Client: The target is nucleoside diphosphate kinase from Hyphomicrobiales.

Target sequence: MVTEPHFQLTTRDHAILQTMLERHRGPYDAFASLLERKVRESVICFSDDIPANVVTLNTRLTYLLDNIRHGPHTIVQDAADEDSGALPLHSLRGLALLGLAEGASLSLETADGGPALVQVLKIESQPEAQARAASHLAHNVVSFRPRRAAPVFPPAGIDPDDDPGPGAA

Starting minibinder: SEKMRKFPEFMRKFMKEAGEIAAEQIRRDAEAKPGPGPLTPEELAETLAKFRRVLMAEFRRKLPQFLRKLAAQ

The two are predicted to dock like this:
């Protein structure tokens, strides 16, 4: 049985990591190894389905590194400025936290060769969960409500309720 | 069957997210562009071509994961 951790990534976050892996040109170091592992081993979730307790891009969180509290930091893709609580995704810590659930731990290889343990303590905000909450508050009814006061089924062969949106199936 | 109901939902969600990912990439490329205004049609095509392989790889990975979850139910 494989032990922890299990990685859960949104489609967007996984695509970002895949791109980073394909463009990686440096030596095969601890960062490259972890990146490959997260791309290979993650479960890919839609943003609507990712658990609220999972670290995603732009999540604000507190965490432990070798039992020392850090954060709150926000994991960001653009790493131009690391001040003001930003934790770049291209850092070993940022990469390690992405995809972990609250309470999950990950052992890292540090530059000095010893393992370091990172653990997610608390997700302060996760953008995917906030978006779901805002959407549900704005719409008190789910898709199962009685039909809108729309006309009966279209008599032509095209069904608008199949969501015929531009360019989409 | 549950696959017949769930697969259209999966495809709709995937296409929606793929479109959002592509739109974000277009926005980032437009902001990084040295010239004024939005991407030209050629620049847009180039942006989407760069991302097409990644999105297809995402589909190839996510579809089997989805189908395995359905079979385990």
């Amino acid at each position: 049985m494989v032990t922890e951790p299990h990685f859960q990534l949104t489609t967007r976050d996984h695509a970002i990591l895949q791109t980073m892996l394909e463009r990686h040109r440096g030596p095969y170091d601890a960062f490259a190894s972890l990146l490959e592992r997260k791309v290979r081993e993650s479960v890919i979730c839609f943003s609507d389905d990712i658990p609220a307790n999972v670290v995603t891009l732009n999540t604000r969180l507190t965490y432990l590194l070798d039992n020392i509290r850090h954060g709150p930091h926000t994991i960001v893709q653009d790493a131009a400025d690391e001040d003001s609580g930003a934790l770049p995704l291209h850092s070993l810590r940022g990469l390690a936290l992405l995809g972990l659930a609250e309470g999950a731990s990950l052992s890292l290889e540090t530059a000095d060769g010893g393992p370091a343990l990172v653990q997610v303590l608390k997700i302060e905000s996760q953008p995917e969960a906030q978006a779901r909450a805002a959407s549900h508050l704005a719409h008190n009814v789910v898709s199962f409500r009685p039909r809108r006061a729309a006309p009966v089924f279209p008599p032509a062969g095209i069904d608008p309720d199949d969501d015929p949106g531009p360019g989409a199936a | 069957s549950e696959k017949m109901r769930k697969f259209p939902e999966f495809m709709r969600k995937f296409m929606k997210e793929a479109g959002e990912i592509a739109a974000e990439q277009i926005r980032r490329d437009a902001e990084a562009k040295p010239g004024p205004g939005p991407l030209t049609p050629e620049e847009l095509a180039e942006t989407l071509a760069k991302f097409r392989r990644v999105l297809m790889a995402e589909f190839r990975r996510k579809l089997p994961q989805f189908l395995r979850k359905l079979a385990a139910q």

Consultant: All structures and binding outcomes here are computed predictions, not measurements.

Client: In the first trial, is binding gained or reduced with lysine in place of the binder's Arg12 and proline in place of Glu17? Arg12 has no steady contact; Glu17 hydrogen-bonds to target Thr11 and Ser47 and rests against Phe46.

Consultant: Greatly reduced, in the prediction, and no reliable bound structure emerges. Proline probably distorts the first helix while removing those hydrogen bonds.

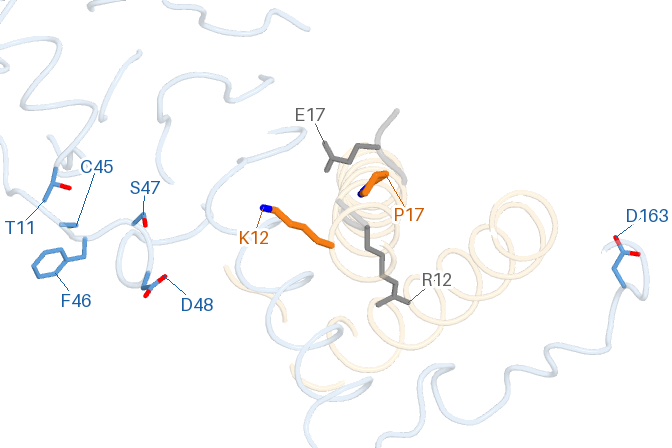
Proline in place of Glu17 and lysine in place of Arg12, with target Thr11, Phe46 and Ser47 (old side chains gray, new orange, target residues blue). These views use one predicted model apiece and draw its polar contacts as dashes; only those that persist from model to model count as bonds in the text.

Client: With aspartate in place of Glu17 and arginine in place of Glu58, how well does it bind? Glu58 lies against target Thr11, His14 and Ala15, hydrogen-bonding to the latter two.

Consultant: Less well than before, by prediction, with its placement uncertain. Shorter reach at 17 or a long, positive side chain at 58 could be responsible.

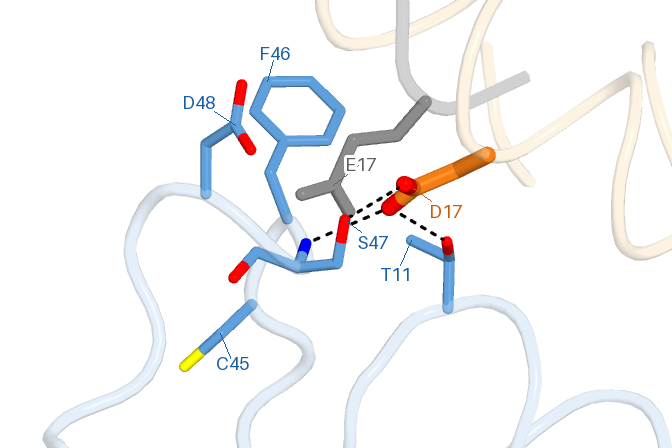
Aspartate in place of Glu17, near target Thr11, Phe46 and Ser47.

Client: I'm thinking about leucine in place of Phe14 and tyrosine in place of Val54, which touch target Phe46 and Ala15 respectively. Worth it?

Consultant: Probably not; predicted binding falls steeply, with no dependable arrangement. Leucine gives up an aromatic contact, and tyrosine may crowd the target helix.

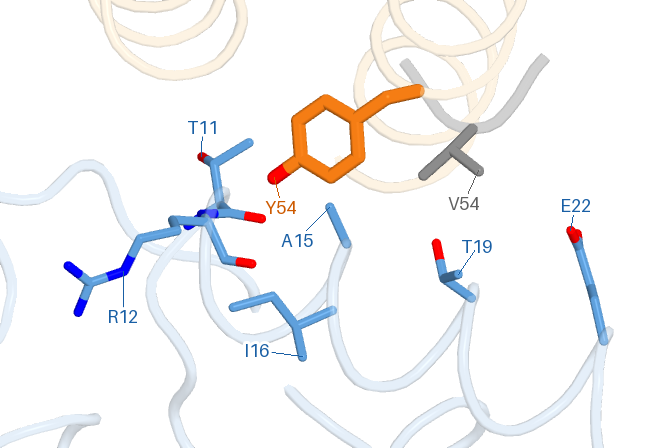
Tyrosine in place of Val54, near target Ala15 and Thr19.

Client: Is leucine in place of Lys13, with glutamine in place of Arg28, better, worse or the same as the best design so far? Lys13 touches target Phe46 and forms a salt bridge with Asp49; Arg28 forms one with target Asp78.

Consultant: Far worse for predicted binding. The new contacts are uncertain, but losing positive partners for both aspartates is a plausible cause.

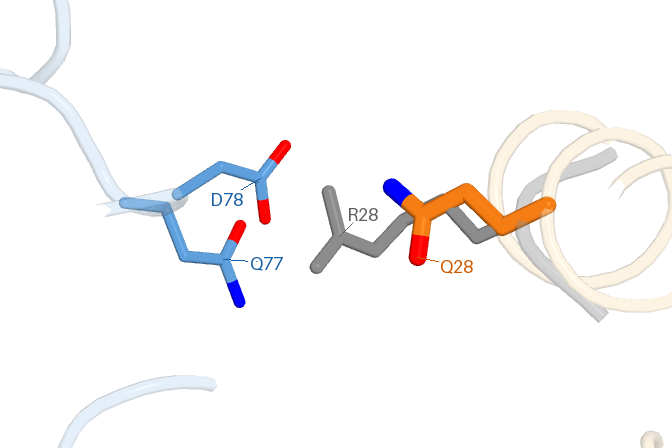
Glutamine in place of Arg28, near target Gln77 and Asp78.

Client: Is binding gained or reduced with tyrosine in place of Glu58 and serine in place of Arg61? Glu58 sits against target His14, while Arg61 only grazes target His14 and Ile44.

Consultant: Sharply reduced, as modelled, without a trustworthy position for the binder. The ring may be too bulky, though losing the arginine could also matter.

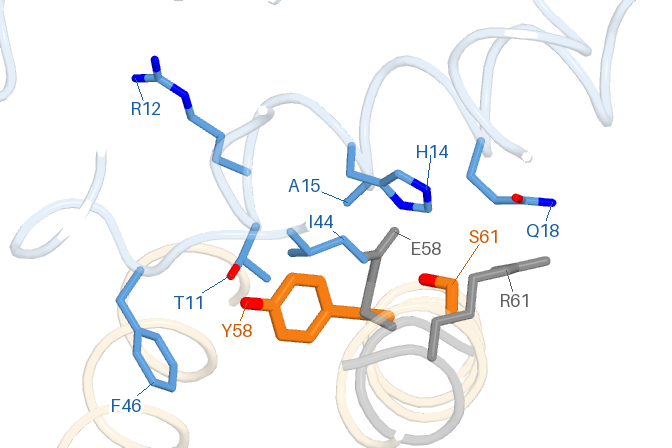
Tyrosine in place of Glu58 and serine in place of Arg61, near target His14 and Ile44.

Client: How well does it bind with aspartate in place of Glu24, which lacks a steady contact, and arginine in place of Glu58, beside target Thr11 and His14?

Consultant: Much less well, the prediction suggests, and it finds no clear seat. Both weakened variants with arginine at 58 have another substitution, so that residue is only a suspect.

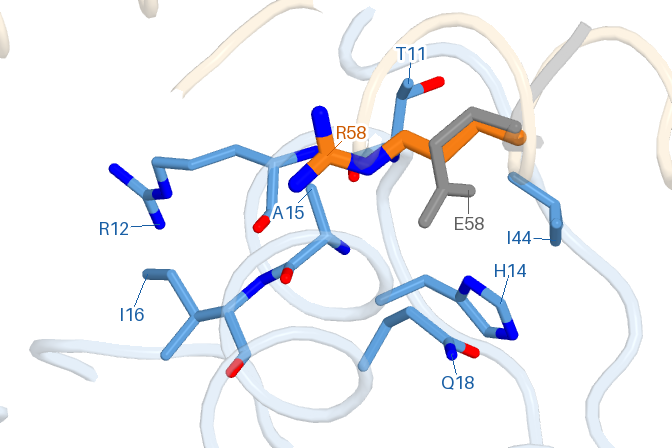
Arginine in place of Glu58, near target Thr11, His14 and Ile44.

Client: What about histidine in place of Arg28, the partner of target Asp78, and phenylalanine in place of Val54, which meets target Ala15? Worth it?

Consultant: Probably not; a large loss is predicted, and the geometry is unresolved. Histidine, shorter and mostly neutral, is unlikely to keep the salt bridge, and phenylalanine may be oversized.

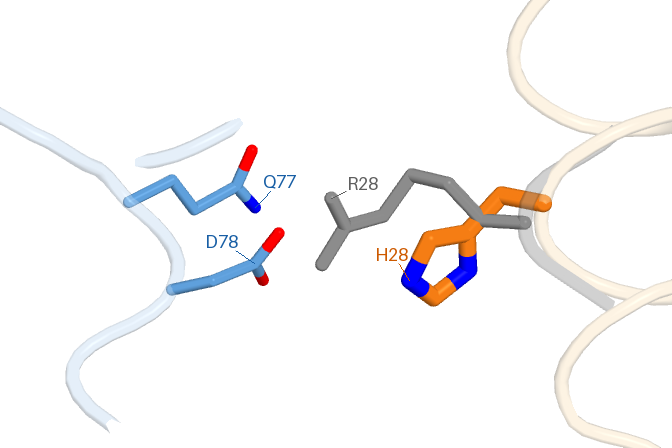
Histidine in place of Arg28, near target Gln77 and Asp78.

Client: Is arginine in place of Lys13, with leucine in place of Glu58, better, worse or the same? Lys13 contacts target Phe46 and Asp49; Glu58 contacts target Thr11, His14 and Ala15.

Consultant: Far better in predicted binding, making this the best design so far. Arg13 keeps lysine's contacts. Leu58 gives up the hydrogen bonds and nestles against target Thr11, His14 and Ile44. Binder Ile21 gains target Ala15, and Gln65 settles against target Ile44 while losing its bond to Ser42; binder Lys62 leaves target Cys45. Leucine probably suits this partly nonpolar patch by avoiding the cost of burying a charge, though the substitutions aren't separated. Both carry forward.

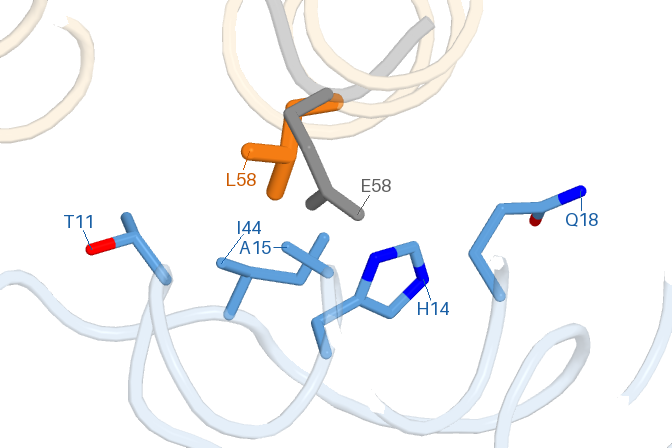
Leucine in place of Glu58, near target Thr11, His14 and Ile44.

Client: Is binding gained or reduced with aspartate in place of Glu17, which bonds to target Thr11 and Ser47, and alanine in place of Leu58, on that patch?

Consultant: Heavily reduced, by prediction. Asp17 keeps the hydrogen bonds but loses target Phe46, and Ala58 hardly reaches the patch. Poorer packing seems to outweigh a new salt bridge from Arg13 to target Asp48.

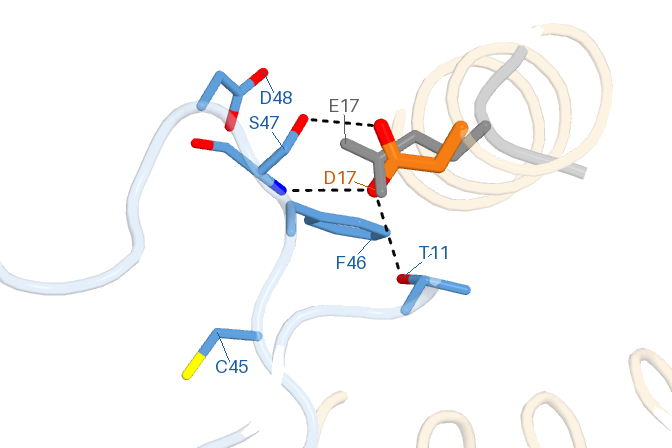
Aspartate in place of Glu17, with target Thr11, Phe46, Ser47 and Asp48.

Client: How well does it bind with glycine in place of Arg13 and glutamate in place of Arg28? Those arginines pair with target Asp49 and Asp78.

Consultant: Far less well, as computed, with no convincing complex. Glycine removes a side chain and may loosen the helix, while glutamate probably repels target Asp78.

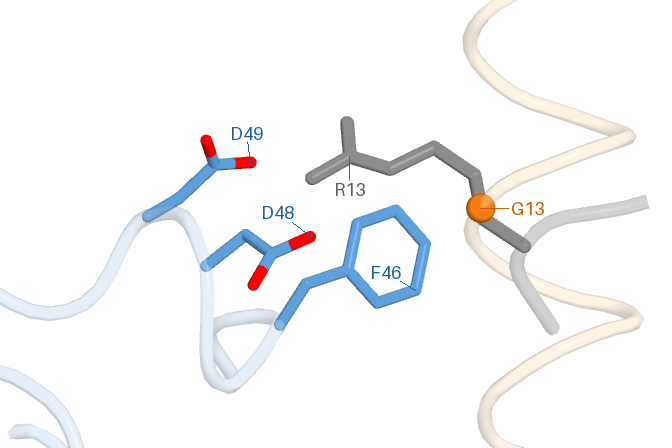
Glycine in place of Arg13, near target Phe46, Asp48 and Asp49.

Client: I'm considering leucine in place of Arg13, which meets target Phe46 and Asp49, and tyrosine in place of Gln65, which touches target Val43 and Ile44 and bonds to the latter's backbone. Worth it?

Consultant: Probably not; binding is expected to drop sharply. Leu13 keeps only target Phe46, and Tyr65 only target Val43. The missing salt bridge and backbone hydrogen bond may both contribute.

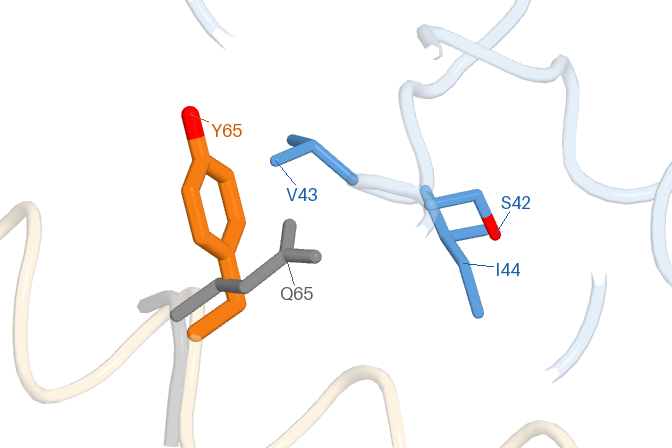
Tyrosine in place of Gln65, near target Ser42, Val43 and Ile44.

Client: Is aspartate in place of Glu24, with arginine in place of Leu58, better, worse or the same? Glu24 brushes target Arg12; Leu58 covers target Thr11, His14 and Ile44.

Consultant: Far worse in the prediction, with no reliable contacts to inspect. This fits the idea that the patch prefers a nonpolar side chain to a charged one.

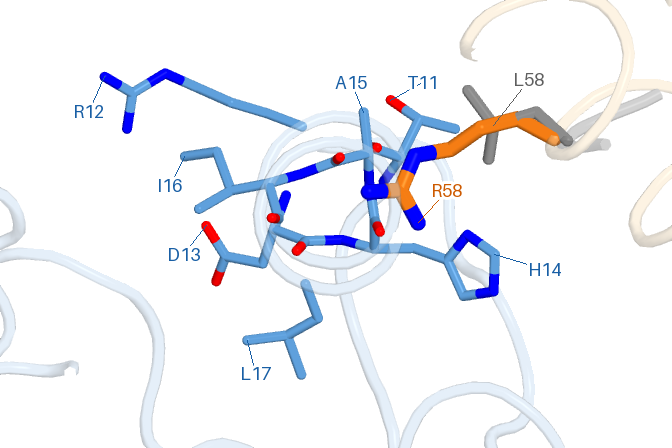
Arginine in place of Leu58, near target Thr11, His14 and Ala15.

Client: Is binding gained or reduced with leucine in place of Lys50 and methionine in place of Lys62? Lys50 sits near target Arg23, also positive. Lys62 touches target Ile44 and Phe46 and bonds to Ile44's backbone.

Consultant: Gained, as modelled, so both join the best design so far. Leu50 lies against target Glu22 and Arg23. Met62 loses the hydrogen bond but adds target Thr11 to its packing. Binder Asp29 now pairs with target Arg23, and Arg28 hydrogen-bonds to target Gln77. Relieved repulsion and broader nonpolar contact are both plausible reasons.

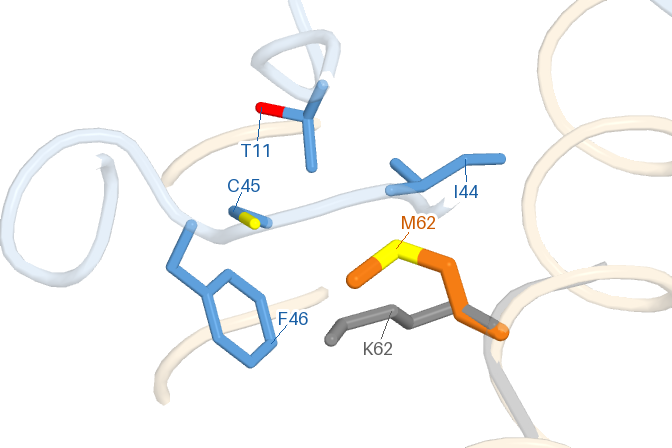
Methionine in place of Lys62, near target Thr11, Ile44 and Phe46.

Client: How well does it bind with tryptophan in place of Phe14, against target Phe46, and phenylalanine in place of Val54, against target Ala15 and Gln18?

Consultant: Less well, according to the prediction. Trp14 retains its contact, but Phe54 lies instead on target Gln18, Thr19 and Glu22. Leu50 loses target Arg23 and Leu58 loses target Thr11, suggesting that the added bulk displaces the binder's second helix.

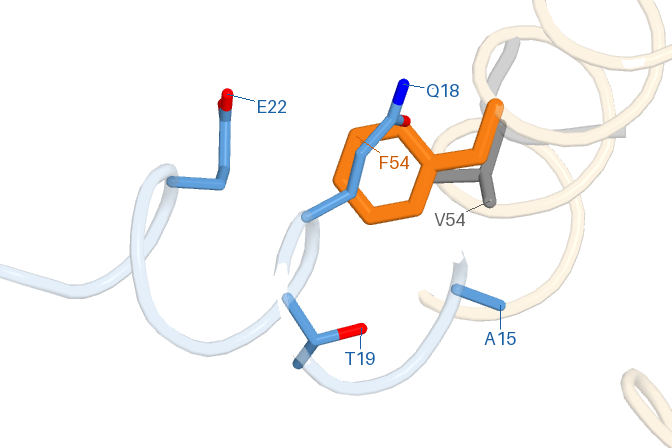
Phenylalanine in place of Val54, near target Ala15, Gln18, Thr19 and Glu22.

Client: Is tyrosine in place of Phe10, with isoleucine in place of Ala57, worth it? The present residues touch target Phe46 and Gln18 respectively.

Consultant: Not for binding; little change is expected. Both contacts persist, and binder Arg61 gains a hydrogen bond to target His14 without evident benefit. Neither substitution is kept.

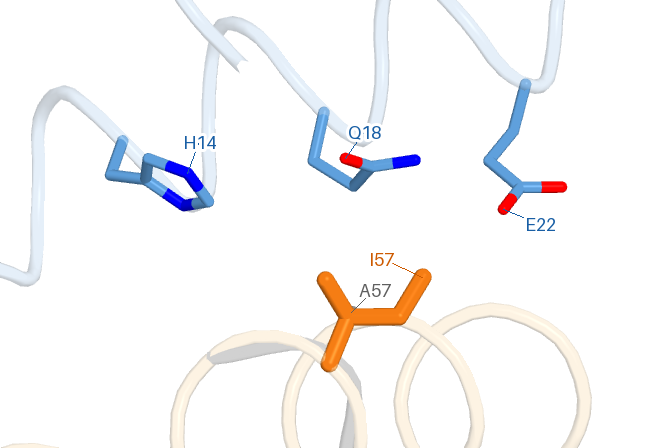
Isoleucine in place of Ala57, near target His14, Gln18 and Glu22.

Client: Is lysine in place of Glu17, with alanine in place of Arg53, better, worse or the same? Glu17 engages target Thr11, Phe46 and Ser47; Arg53 pairs with target Glu22.

Consultant: About the same in predicted binding, and neither is kept. Lys17 still touches target Phe46 and bonds to Ser47. The salt bridge disappears, along with hydrogen bonds to target Thr11 and, from Arg28, target Gln77. The contacts don't explain why this costs so little.

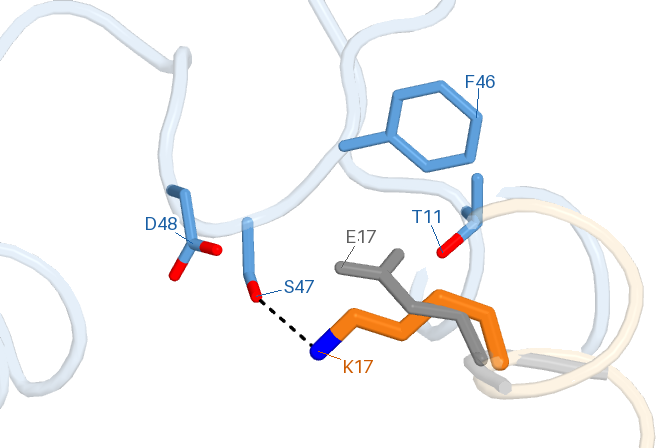
Lysine in place of Glu17, near target Thr11, Phe46 and Ser47.

Client: Is binding gained or reduced with aspartate in place of Phe14 and arginine in place of Glu17? Both existing residues lean on target Phe46.

Consultant: Greatly reduced, as computed, leaving the placement unclear. Since position 17 tolerates lysine, the likelier cause is a charge replacing the ring at 14, though arginine may contribute.

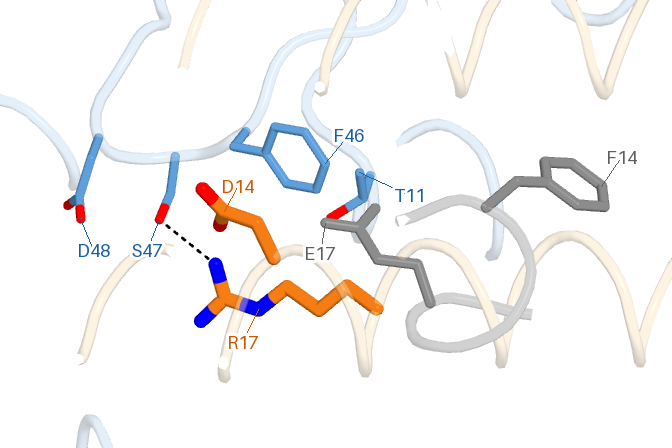
Aspartate in place of Phe14 and arginine in place of Glu17, near target Phe46 and Ser47.

Client: How well does it bind with histidine in place of Phe14, beside target Phe46, and lysine in place of Arg53, paired with target Glu22?

Consultant: About as well as before, by prediction. Both interactions survive, probably because histidine still offers a flat ring and lysine a positive charge. Neither carries forward.

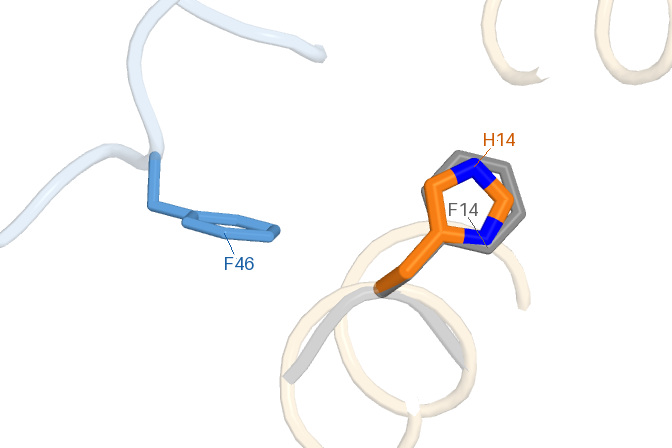
Histidine in place of Phe14, beside target Phe46.

Client: Which design comes out best overall?

Consultant: The one carrying Arg13, Leu50, Leu58 and Met62. It is predicted to bind far better than the start, with a confidently modelled interface.

Final sequence: SEKMRKFPEFMRRFMKEAGEIAAEQIRRDAEAKPGPGPLTPEELAETLALFRRVLMALFRRMLPQFLRKLAAQ

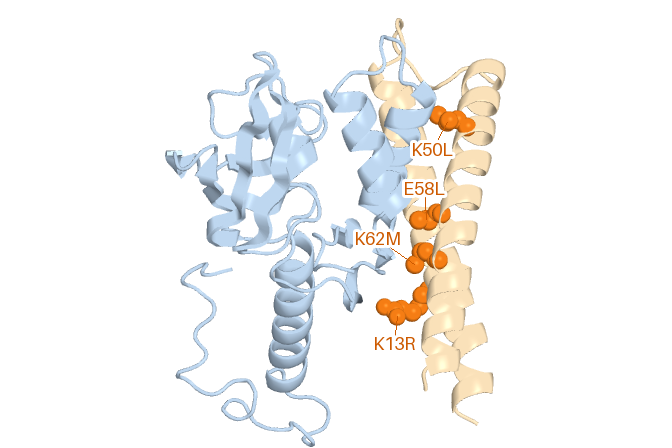
The whole final complex, target pale blue and binder pale orange, with side chains that differ from the start as orange spheres.

Client: What does this target want from a binder?

Consultant: The predictions favor a nonpolar center with polar contacts around it, though paired substitutions leave individual contributions uncertain. Binder Leu58 and Met62 cover the surface around target Thr11 and Ile44, while aromatic rings at binder positions 10 and 14 meet target Phe46. Around them, the favored design has positive side chains at 13 and 28 for target Asp49 and Asp78, glutamine at 65 for target Ile44's backbone, and leucine at 50 beside target Arg23. Binder position 17 seems to accept a long polar side chain of either charge, and the salt bridge from 53 looks dispensable.

On the binder, the predictions argue against large rings at 54; a charge, tyrosine or alanine at 58; aspartate or leucine at 14; proline or aspartate at 17; and losing the positive charges at 13 and 28.